The target was a BrnT family toxin, with the sequence: MLINSIIWLSDIIDKLEKKHAVTTNDVENIFKDLPVFHRIERGKVKGEHVYRALGRTDSGRYLVVFFIYKRTHEALVISARDMTEKEKKIYAKRK

The starting antibody Fv, numbered sequentially along each chain, was: VH: QVQLVQSGAEVKKPGASVKVSCKASGYTFTSYDINWMRQAPGQGLEWMGWIDPEDGETTYADKFQGRVTFTLDTSISTAYMELSRLRSDDTAVYYCARSYPGSLFFGFDKWGQGTLVTVSS VL: DVVMTQSPLSLPVTLGQPASISCRSSQSLLFFEEFNLLHWYLQKPGQSPQLLIYLASNRKWGVPDRFSGSGSGTDFTLKISRVEAEDVGVYYCMQTLQYPETFGQGTKLEIK

Backbone model:
């Protein structure tokens, strides 16, 4: 999956920092180091491509990033947090 | 500043059509979807559907399918909603609103000022 | 269609006191076990709606921190910790999980 750039909303940046201690740099680290991508399926949501990226930061932190993938290959970040144990198992299996 | 400016109030007779415009400014028009809602006097809000300005793709609420058409003029950053075969119960304030970016995930972060359409014999 | 039910429909409040508005959906709004696709709007008298809260609990940039949203699945709450005169209007919840997007019937907040 090609990611040309990340779209950041100010409220999302603030929430990630305050609630999860995740910086924009941490998220950018995930995307440059071959994350595991999954398309998320849900009910009837027109044309939206919601994905999760499972990856590790340079410091070894296991993160999951949720984003909307635009046709322009831009990623609009919705949320990011530490992986659960279940997510770590999925990540290890696909790596 | 992000703005959505709608056309003025209209008075129509039953059976006619109305076309409401929504002119966007202060952002990249093709990066956000345009949604249309209406609000009958003293009533709540009703979603009518949306259009993607990037490729013109539309989704209409089933209730309005066959009577409503969304169009664009991207050269002037303007969206249009046309409602045909008007009835008296189509009397409402019609709103455009954007959803960021090409997604309903975040709700509607900017709304037009509304356009009153009155349908009376 | 997903039915959104608000309570109360009318909410008179004394200035400076807390207010709480409930929104209940006819089916779960939890998307992918992660996000509640539920949003809150305020329509002040004579104005168009304005977004307050998105994804159940996220304040839109510029919304005062006296507003907070909570809940998950089918039950959601909007709270105002200390009501101010500018908070008067009709509050709507809205779901974006399924077409058609649907709104609650509104809660009119007014100062008594």
């Amino acid at each position: 999956m090609l990611i040309n750039s990340i779209i950041w909303l100010s409220d999302i940046i603030d929430k990630l920092e305050k609630k999860h201690a995740v910086t924009t740099n941490d998220v950018e680290n995930i995307f440059k180091d071959l994350p595991v991508f999954h398309r998320i399926e849900r009910g009837k949501v027109k044309g939206e491509h919601v994905y999760r990226a499972l990856g590790r930061t340079d410091s070894g932190r296991y993160l999951v990033v949720f984003f909307i993938y635009k046709r322009t290959h831009e990623a609009l970040v919705i949320s990011a947090r530490d992986m659960t144990e279940k997510e770590k198992k999925i990540y290890a299996k696909r790596k | 500043q992000v703005q959505l400016v709608q056309s003025g109030a209209e008075v129509k007779k039953p059976g006619a059509s109305v076309k409401v415009s929504c002119k966007a400014s202060g952002y990249t028009f093709t990066s956000y979807d345009i949604n249309w809602m209406r609000q009958a006097p003293g009533q709540g809000l009703e979603w009518m559907g949306w259009i993607d300005p990037e490729d013109g793709e539309t989704t209409y609420a089933d209730k309005f399918q066959g009577r409503v058409t969304f169009t664009l003029d991207t050269s002037i950053s303007t969206a249009y909603m046309e409602l045909s075969r008007l009835r008296s119960d189509d009397t409402a304030v019609y709103y455009c609103a954007r959803s960021y970016p090409g997604s309903l995930f975040f709700g509607f972060d900017k709304w037009g000022q509304g356009t009153l359409v009155t349908v009376s014999s | 269609d997903v039915v959104m039910t608000q309570s109360p429909l009318s909410l008179p409040v004394t200035l400076g006191q807390p207010a709480s508005i409930s929104c209940r959906s006819s089916q779960s709004l939890l998307f992918f076990e992660e996000f509640n696709l539920l949003h809150w709007y305020l329509q002040k008298p004579g104005q168009s709606p304005q977004l307050l809260i998105y994804l159940a609990s996220n304040r839109k940039w510029g919304v005062p921190d006296r507003f907070s949203g909570s809940g998950s699945g089918t039950d959601f709450t909007l709270k105002i910790s200390r009501v101010e005169a500018e908070d008067v209007g009709v509050y709507y919840c809205m779901q974006t999980l399924q077409y058609p997007e649907t709104f609650g019937q509104g809660t009119k907040l007014e100062i008594k």

All structures and binding effects described here were computed rather than measured and, however plausible, remain predictions.

In the first trial, light-chain L30W appeared in the predictions to compromise binding severely. Light-chain Leu30 had formed a backbone hydrogen bond to target Arg42. The variant could not be placed reliably on the target, so no new contacts were available to explain the loss. The starting design remained the baseline.

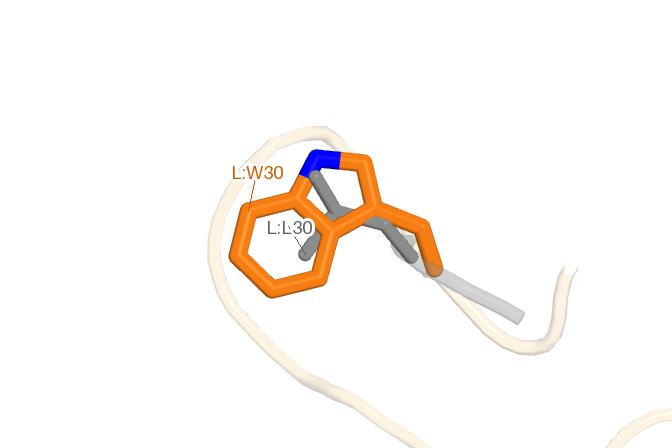
Light-chain L30W is shown with the old side chain gray and the new one orange; target residues, blue in the close-ups, were too distant to be drawn here. In every panel, a dashed line is a polar contact in that particular model; the description keeps to bonds found in a majority of the models.

The variant combining heavy-chain F105I with light-chain L30D, Y54V and L97I was predicted to bind far worse. In the baseline, heavy-chain Phe105 lay against target Val50 and Ile78, light-chain Leu30 and Leu97 contacted target Arg42, and light-chain Tyr54 covered target Asp11 and Ile12, hydrogen-bonding to the former. No dependable binding geometry emerged for the variant, and the loss could not be assigned to any one substitution.

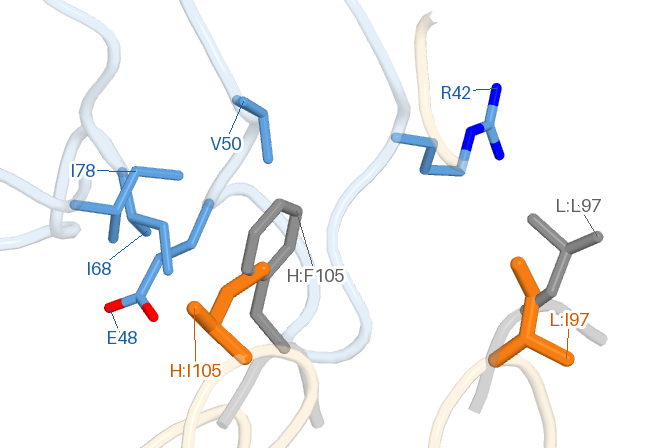
Heavy-chain F105I and light-chain L97I are shown with target Arg42, Val50, Ile68 and Ile78.

When heavy-chain S103D and F105R, both in CDR-H3, were compared with the baseline, the predicted advantage lay with the baseline. Heavy-chain Asp103 formed a salt bridge to target Lys70, whereas serine had only grazed Ile68. Heavy-chain Arg105, however, left target Val50 and Ile78 and merely brushed Arg42 and Lys46, and the antibody shifted. The salt bridge probably could not make up for uncovering a hydrophobic strand surface.

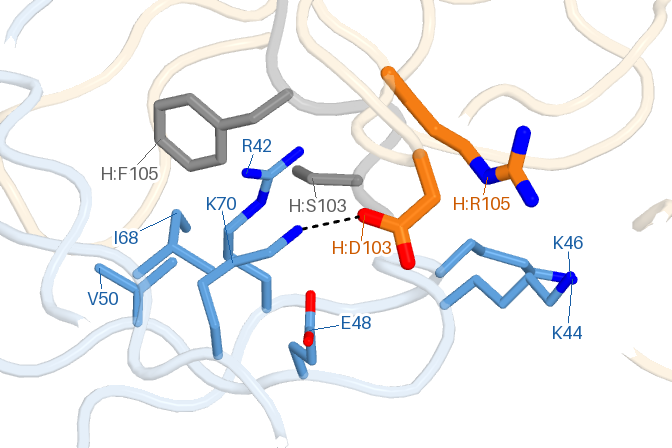
Heavy-chain S103D and F105R are shown with target Arg42, Lys46, Val50, Ile68 and Lys70.

Light-chain S57D and N58D, in CDR-L2, appeared to boost modelled binding. Light-chain Ser57 had lacked a stable contact, and Asn58 had hydrogen-bonded to target Lys15. Both aspartates now formed salt bridges to target Lys19, and light-chain Asp58 also paired with target Lys15 while still lying against it. Nearby, light-chain Lys60 gained a salt bridge to target Asp11. Charge complementarity with the helical lysines was the likely benefit, and the pair entered the baseline.

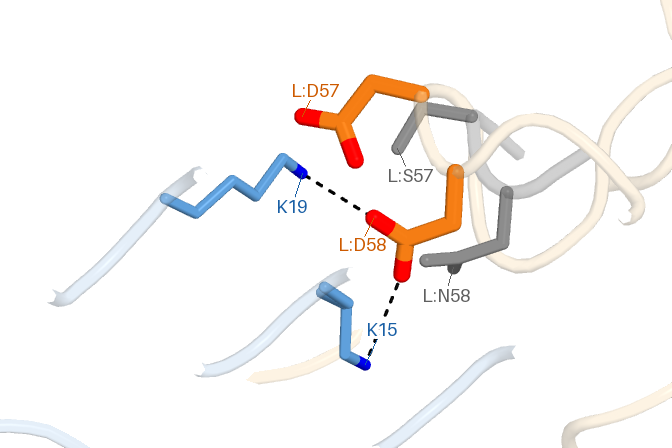
Light-chain S57D and N58D are shown with target Lys15 and Lys19.

A variant carrying heavy-chain S103T and light-chain F32A, D58K and L97K was predicted to bind worse. Light-chain Ala32 still reached target Ile40 but lacked the phenylalanine's contact with Phe66. Light-chain Lys58 put a positive charge beside target Lys15 and Lys19, and the salt bridges from light-chain positions 57 and 58 disappeared. Lost packing and charge reversal were both plausible causes, since the other substituted positions made little contact before or after.

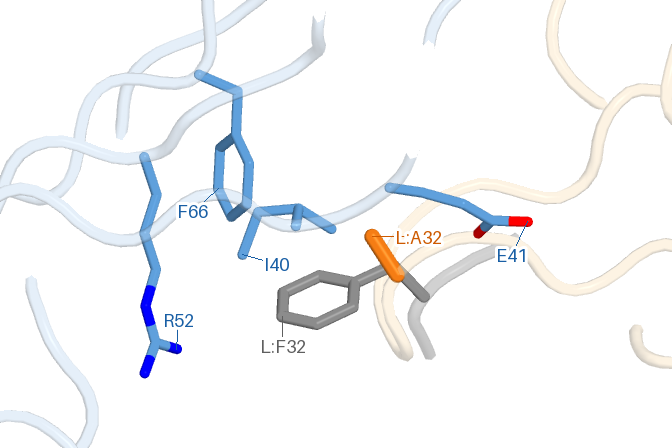
Light-chain F32A is shown with target Ile40, Glu41, Arg52 and Phe66.

Set against the baseline, heavy-chain E54Y, P101N, S103R and F105I together held the predicted advantage. Where the old residues had made little or no contact, heavy-chain Tyr54 now rested on target Arg71, heavy-chain Asn101 met target Glu48, and heavy-chain Arg103 formed a salt bridge to target Glu41. Heavy-chain Ile105 covered target Val50, Ile68 and Ile78, as phenylalanine had. The gain may have come from engaging the target's loops while preserving hydrophobic cover, although no substitution was tested alone. All four were carried forward.

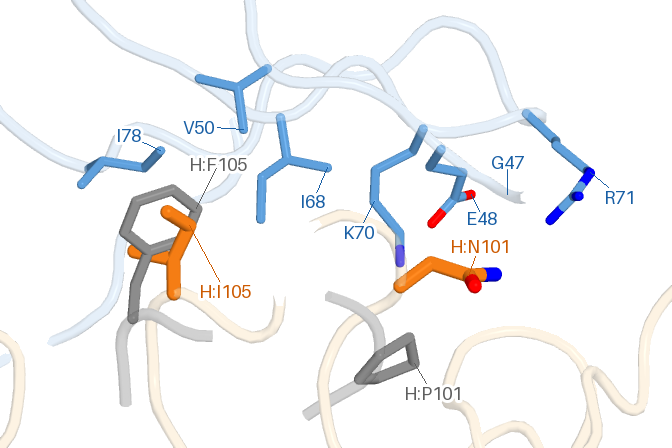
Heavy-chain F105I and P101N are shown with target Glu48, Val50, Ile68 and Ile78.

Light-chain E33D, in CDR-L1, appeared neutral for computed binding. Neither glutamate nor the shorter aspartate contacted the target persistently, and the charge was unchanged, which probably accounted for the result. The substitution was not retained.

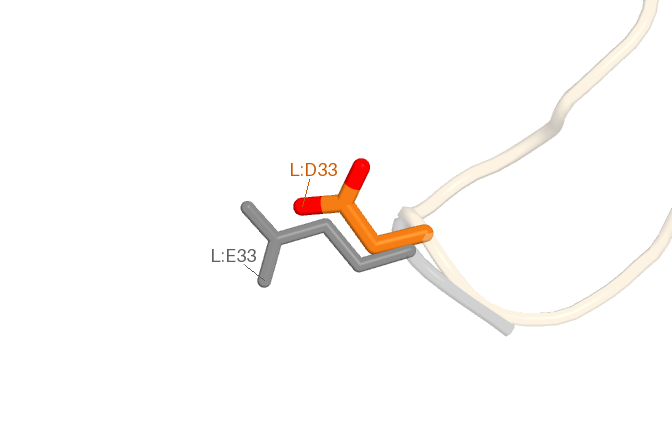
Light-chain E33D is shown with no target residue near enough to be drawn.

The light-chain F31L, F32W, F35N and Y54R variant was expected to bind far worse. The CDR-L1 phenylalanines had covered a largely nonpolar target surface including Ile40, Val50, Phe66 and Ile78. Light-chain Trp32 stayed on this surface, but Leu31 lost steady contact and Asn35 offered only a hydrogen bond to target Ser79. In the framework, light-chain Arg54 formed a salt bridge to target Asp11 but lacked the tyrosine's packing against Asp11 and Ile12. Polar contacts seemed a poor replacement for broad aromatic coverage.

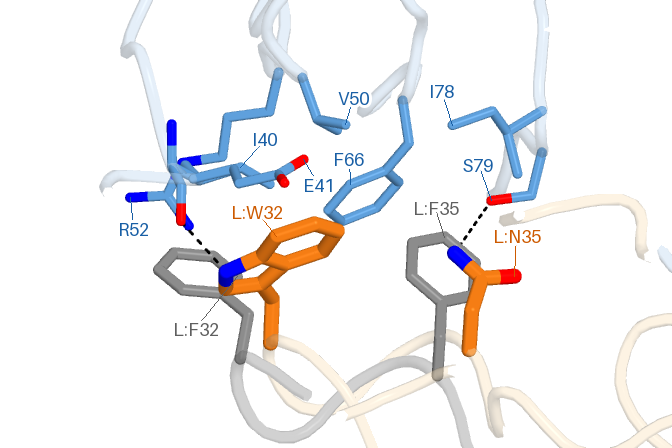
Light-chain F32W and F35N are shown with target Ile40, Val50, Phe66, Ile78 and Ser79.

Light-chain D58Y versus the baseline was a predicted tie. The aspartate's salt bridges to target Lys15 and Lys19 gave way to tyrosine packing against Ile12 and Lys15, with a hydrogen bond to the Ile78 backbone. Light-chain Asp57 meanwhile picked up a salt bridge to target Lys15. These exchanges apparently balanced, suggesting that the charge was dispensable if other contacts replaced it. The baseline kept aspartate.

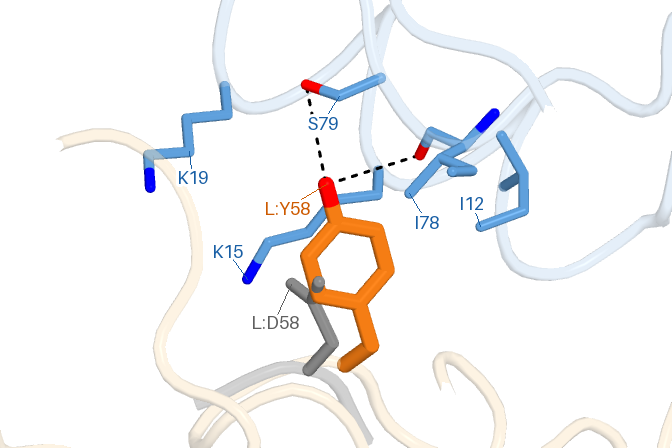
Light-chain D58Y is shown with target Ile12, Lys15, Lys19 and Ile78.

Heavy-chain S31N, G102R and R103E with light-chain D58G appeared to compromise modelled binding. Heavy-chain Glu103 exchanged the salt bridge to target Glu41 for a hydrogen bond to His49. Heavy-chain Arg102, replacing a glycine with little contact, reached target Val45 and the Lys46 backbone but approached the like-charged Arg71. Light-chain Gly58 gave up the aspartate's salt bridges, while heavy-chain position 31 kept its backbone hydrogen bond to target Lys70. Poorer charge matching at several sites was a reasonable explanation.

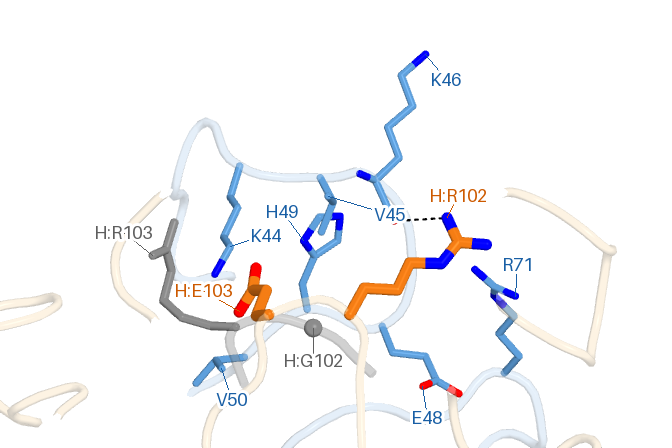
Heavy-chain R103E and G102R are shown with target Val45, Lys46, His49 and Arg71.

With heavy-chain Y54T, N101P, R103S and I105F, the antibody was predicted to bind worse. The last three substitutions restored starting residues. The contacts of heavy-chain positions 54, 101 and 103 with target Arg71, Glu48 and Glu41, respectively, faded or vanished, whereas heavy-chain Phe105 covered the same residues as isoleucine. This supported the inference that the loop contacts mattered collectively, without ranking them.

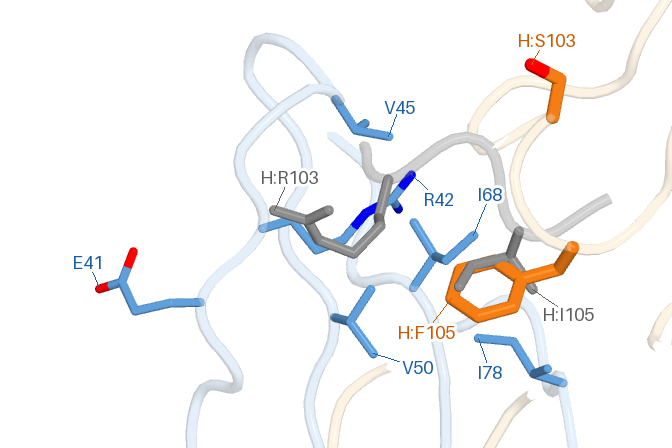
Heavy-chain I105F and R103S are shown with target Glu41, Val50, Ile68 and Ile78.

Between light-chain L55Y and the baseline, the computed advantage went to the baseline. The CDR-L2 leucine had only skimmed target Ile78, and tyrosine made similarly marginal contact with Lys15 and Ile78, so local contacts did not explain the result. Farther away, heavy-chain Arg103 lost its salt bridge to target Glu41, raising the possibility that the larger ring disturbed the interface indirectly.

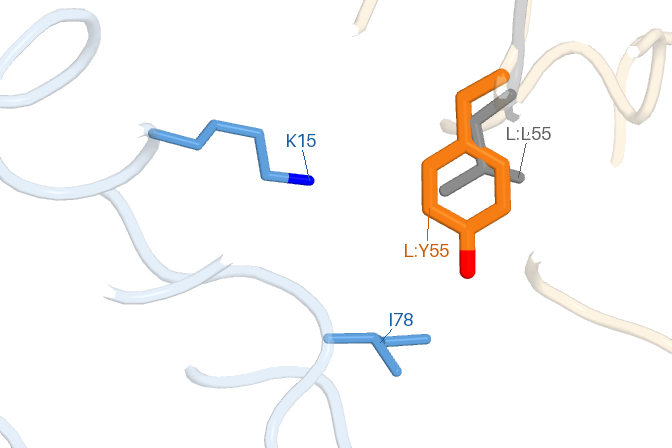
Light-chain L55Y is shown with target Lys15 and Ile78.

Heavy-chain Y54E, Y100I and I105F with light-chain F32G appeared to weaken predicted binding. Light-chain Gly32 lacked the ring that had lain against target Ile40, Arg52 and Phe66. Heavy-chain Ile100 lost target Leu76 and scarcely reached Leu9, and heavy-chain Glu54 kept only a glancing contact with target Arg71 despite its complementary charge. Heavy-chain position 105 retained its partners. Reduced packing was the likely cause, though the individual contributions were unresolved.

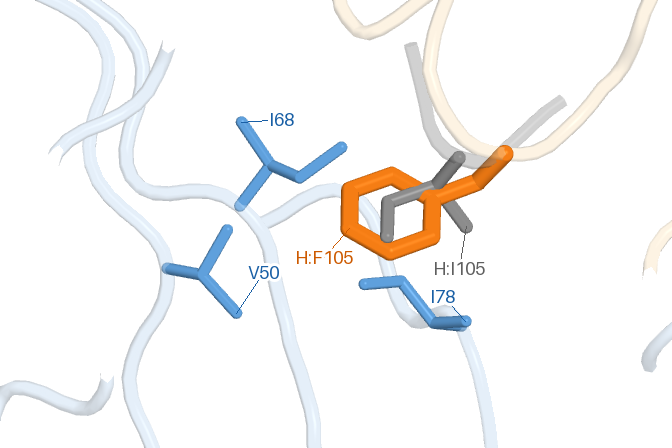
Heavy-chain I105F is shown with target Val50, Ile68 and Ile78.

The heavy-chain D52S, Y54F, I105L and F106P variant was computed to bind far worse. Heavy-chain Phe106 had spanned target Leu9, Ile12, Ile68, Leu76 and Ile78, whereas proline only brushed Asp11. Heavy-chain Leu105 retained only target Ile78, and heavy-chain Ser52 lost the salt bridge to target Arg71, although heavy-chain Phe54 still lay against that arginine. The antibody also shifted. Disruption of the hydrophobic center, perhaps aggravated by proline's constraint on the CDR-H3 backbone, probably contributed.

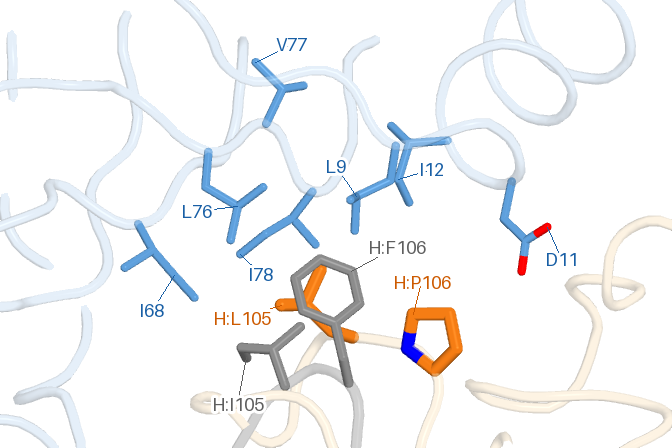
Heavy-chain F106P and I105L are shown with target Leu9, Asp11, Ile12, Ile68, Leu76 and Ile78.

For heavy-chain Y100H against the baseline, the predicted advantage went to the variant. The CDR-H3 tyrosine had contacted target Leu9 and Leu76, and the smaller, more polar histidine kept only Leu76. The backbone hydrogen bond from heavy-chain Ser31 to target Lys70 was also lost, as was the contact of heavy-chain Phe106 with target Ile68. The contacts therefore did not account for the improvement. Histidine was adopted into the baseline.

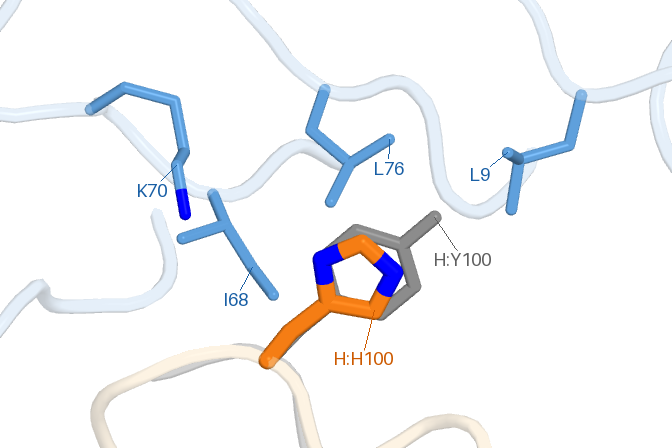
Heavy-chain Y100H is shown with target Leu9, Ile68, Lys70 and Leu76.

Heavy-chain D52R, Y54V and F106N with light-chain F31R appeared to compromise modelled binding severely. Heavy-chain Asn106 kept almost none of the phenylalanine's hydrophobic contact. Heavy-chain Arg52 traded the salt bridge to target Arg71 for a hydrogen bond to the Lys46 backbone, and heavy-chain Val54 hardly reached target Arg71. Light-chain Arg31 paired with target Glu41 but left Ile40 and Val50, and the binding orientation changed. Again, new polar contacts seemed unable to offset lost aromatic packing, and the baseline stood.

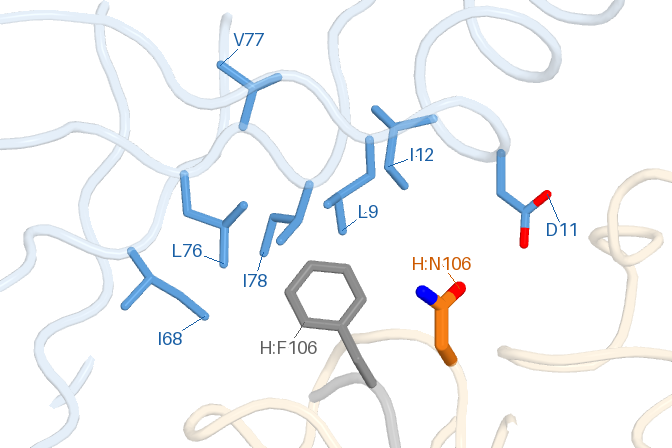
Heavy-chain F106N is shown with target Leu9, Ile12, Leu76 and Ile78.

The best design overall carried heavy-chain E54Y, Y100H, P101N, S103R and F105I with light-chain S57D and N58D. It was predicted to bind far better than the starting design, through a confidently modelled interface. Its sequence was: VH: QVQLVQSGAEVKKPGASVKVSCKASGYTFTSYDINWMRQAPGQGLEWMGWIDPYDGETTYADKFQGRVTFTLDTSISTAYMELSRLRSDDTAVYYCARSHNGRLIFGFDKWGQGTLVTVSS VL: DVVMTQSPLSLPVTLGQPASISCRSSQSLLFFEEFNLLHWYLQKPGQSPQLLIYLADDRKWGVPDRFSGSGSGTDFTLKISRVEAEDVGVYYCMQTLQYPETFGQGTKLEIK

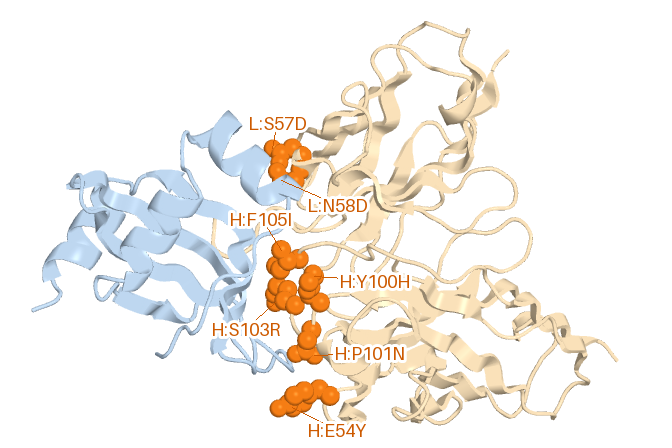
The whole final complex is shown with the target pale blue, the antibody pale orange and the side chains that differ from the start as orange spheres.

Taken together, the predictions favored hydrophobic coverage of the target's strands and adjoining nonpolar residues. Heavy-chain Phe106 supplied an aromatic ring against target Leu9, Ile12, Leu76 and Ile78, and heavy-chain Ile105 a nonpolar side chain against target Val50, Ile68 and Ile78. Light-chain Phe31, Phe32 and Phe35 extended the cover across target Ile40 and Phe66, and light-chain Tyr54 lay over target Asp11 and Ile12. Beside target Leu76, histidine was preferred to tyrosine at heavy-chain position 100.

Around this center, the predictions favored complementary charged and polar contacts. Light-chain Asp57 and Asp58 faced target Lys15 and Lys19, with tyrosine an equivalent option at position 58. Heavy-chain Arg103 paired with target Glu41, heavy-chain Asn101 met target Glu48, and heavy-chain Asp52, Asp55 and the aromatic Tyr54 surrounded target Arg71. Most of these preferences were inferred from grouped substitutions. The predictions disfavored variants that replaced the central hydrophobic residues with small or polar ones, brought positive charge near target Lys15 or Arg71, or placed bulky aromatics at light-chain positions 30 or 55.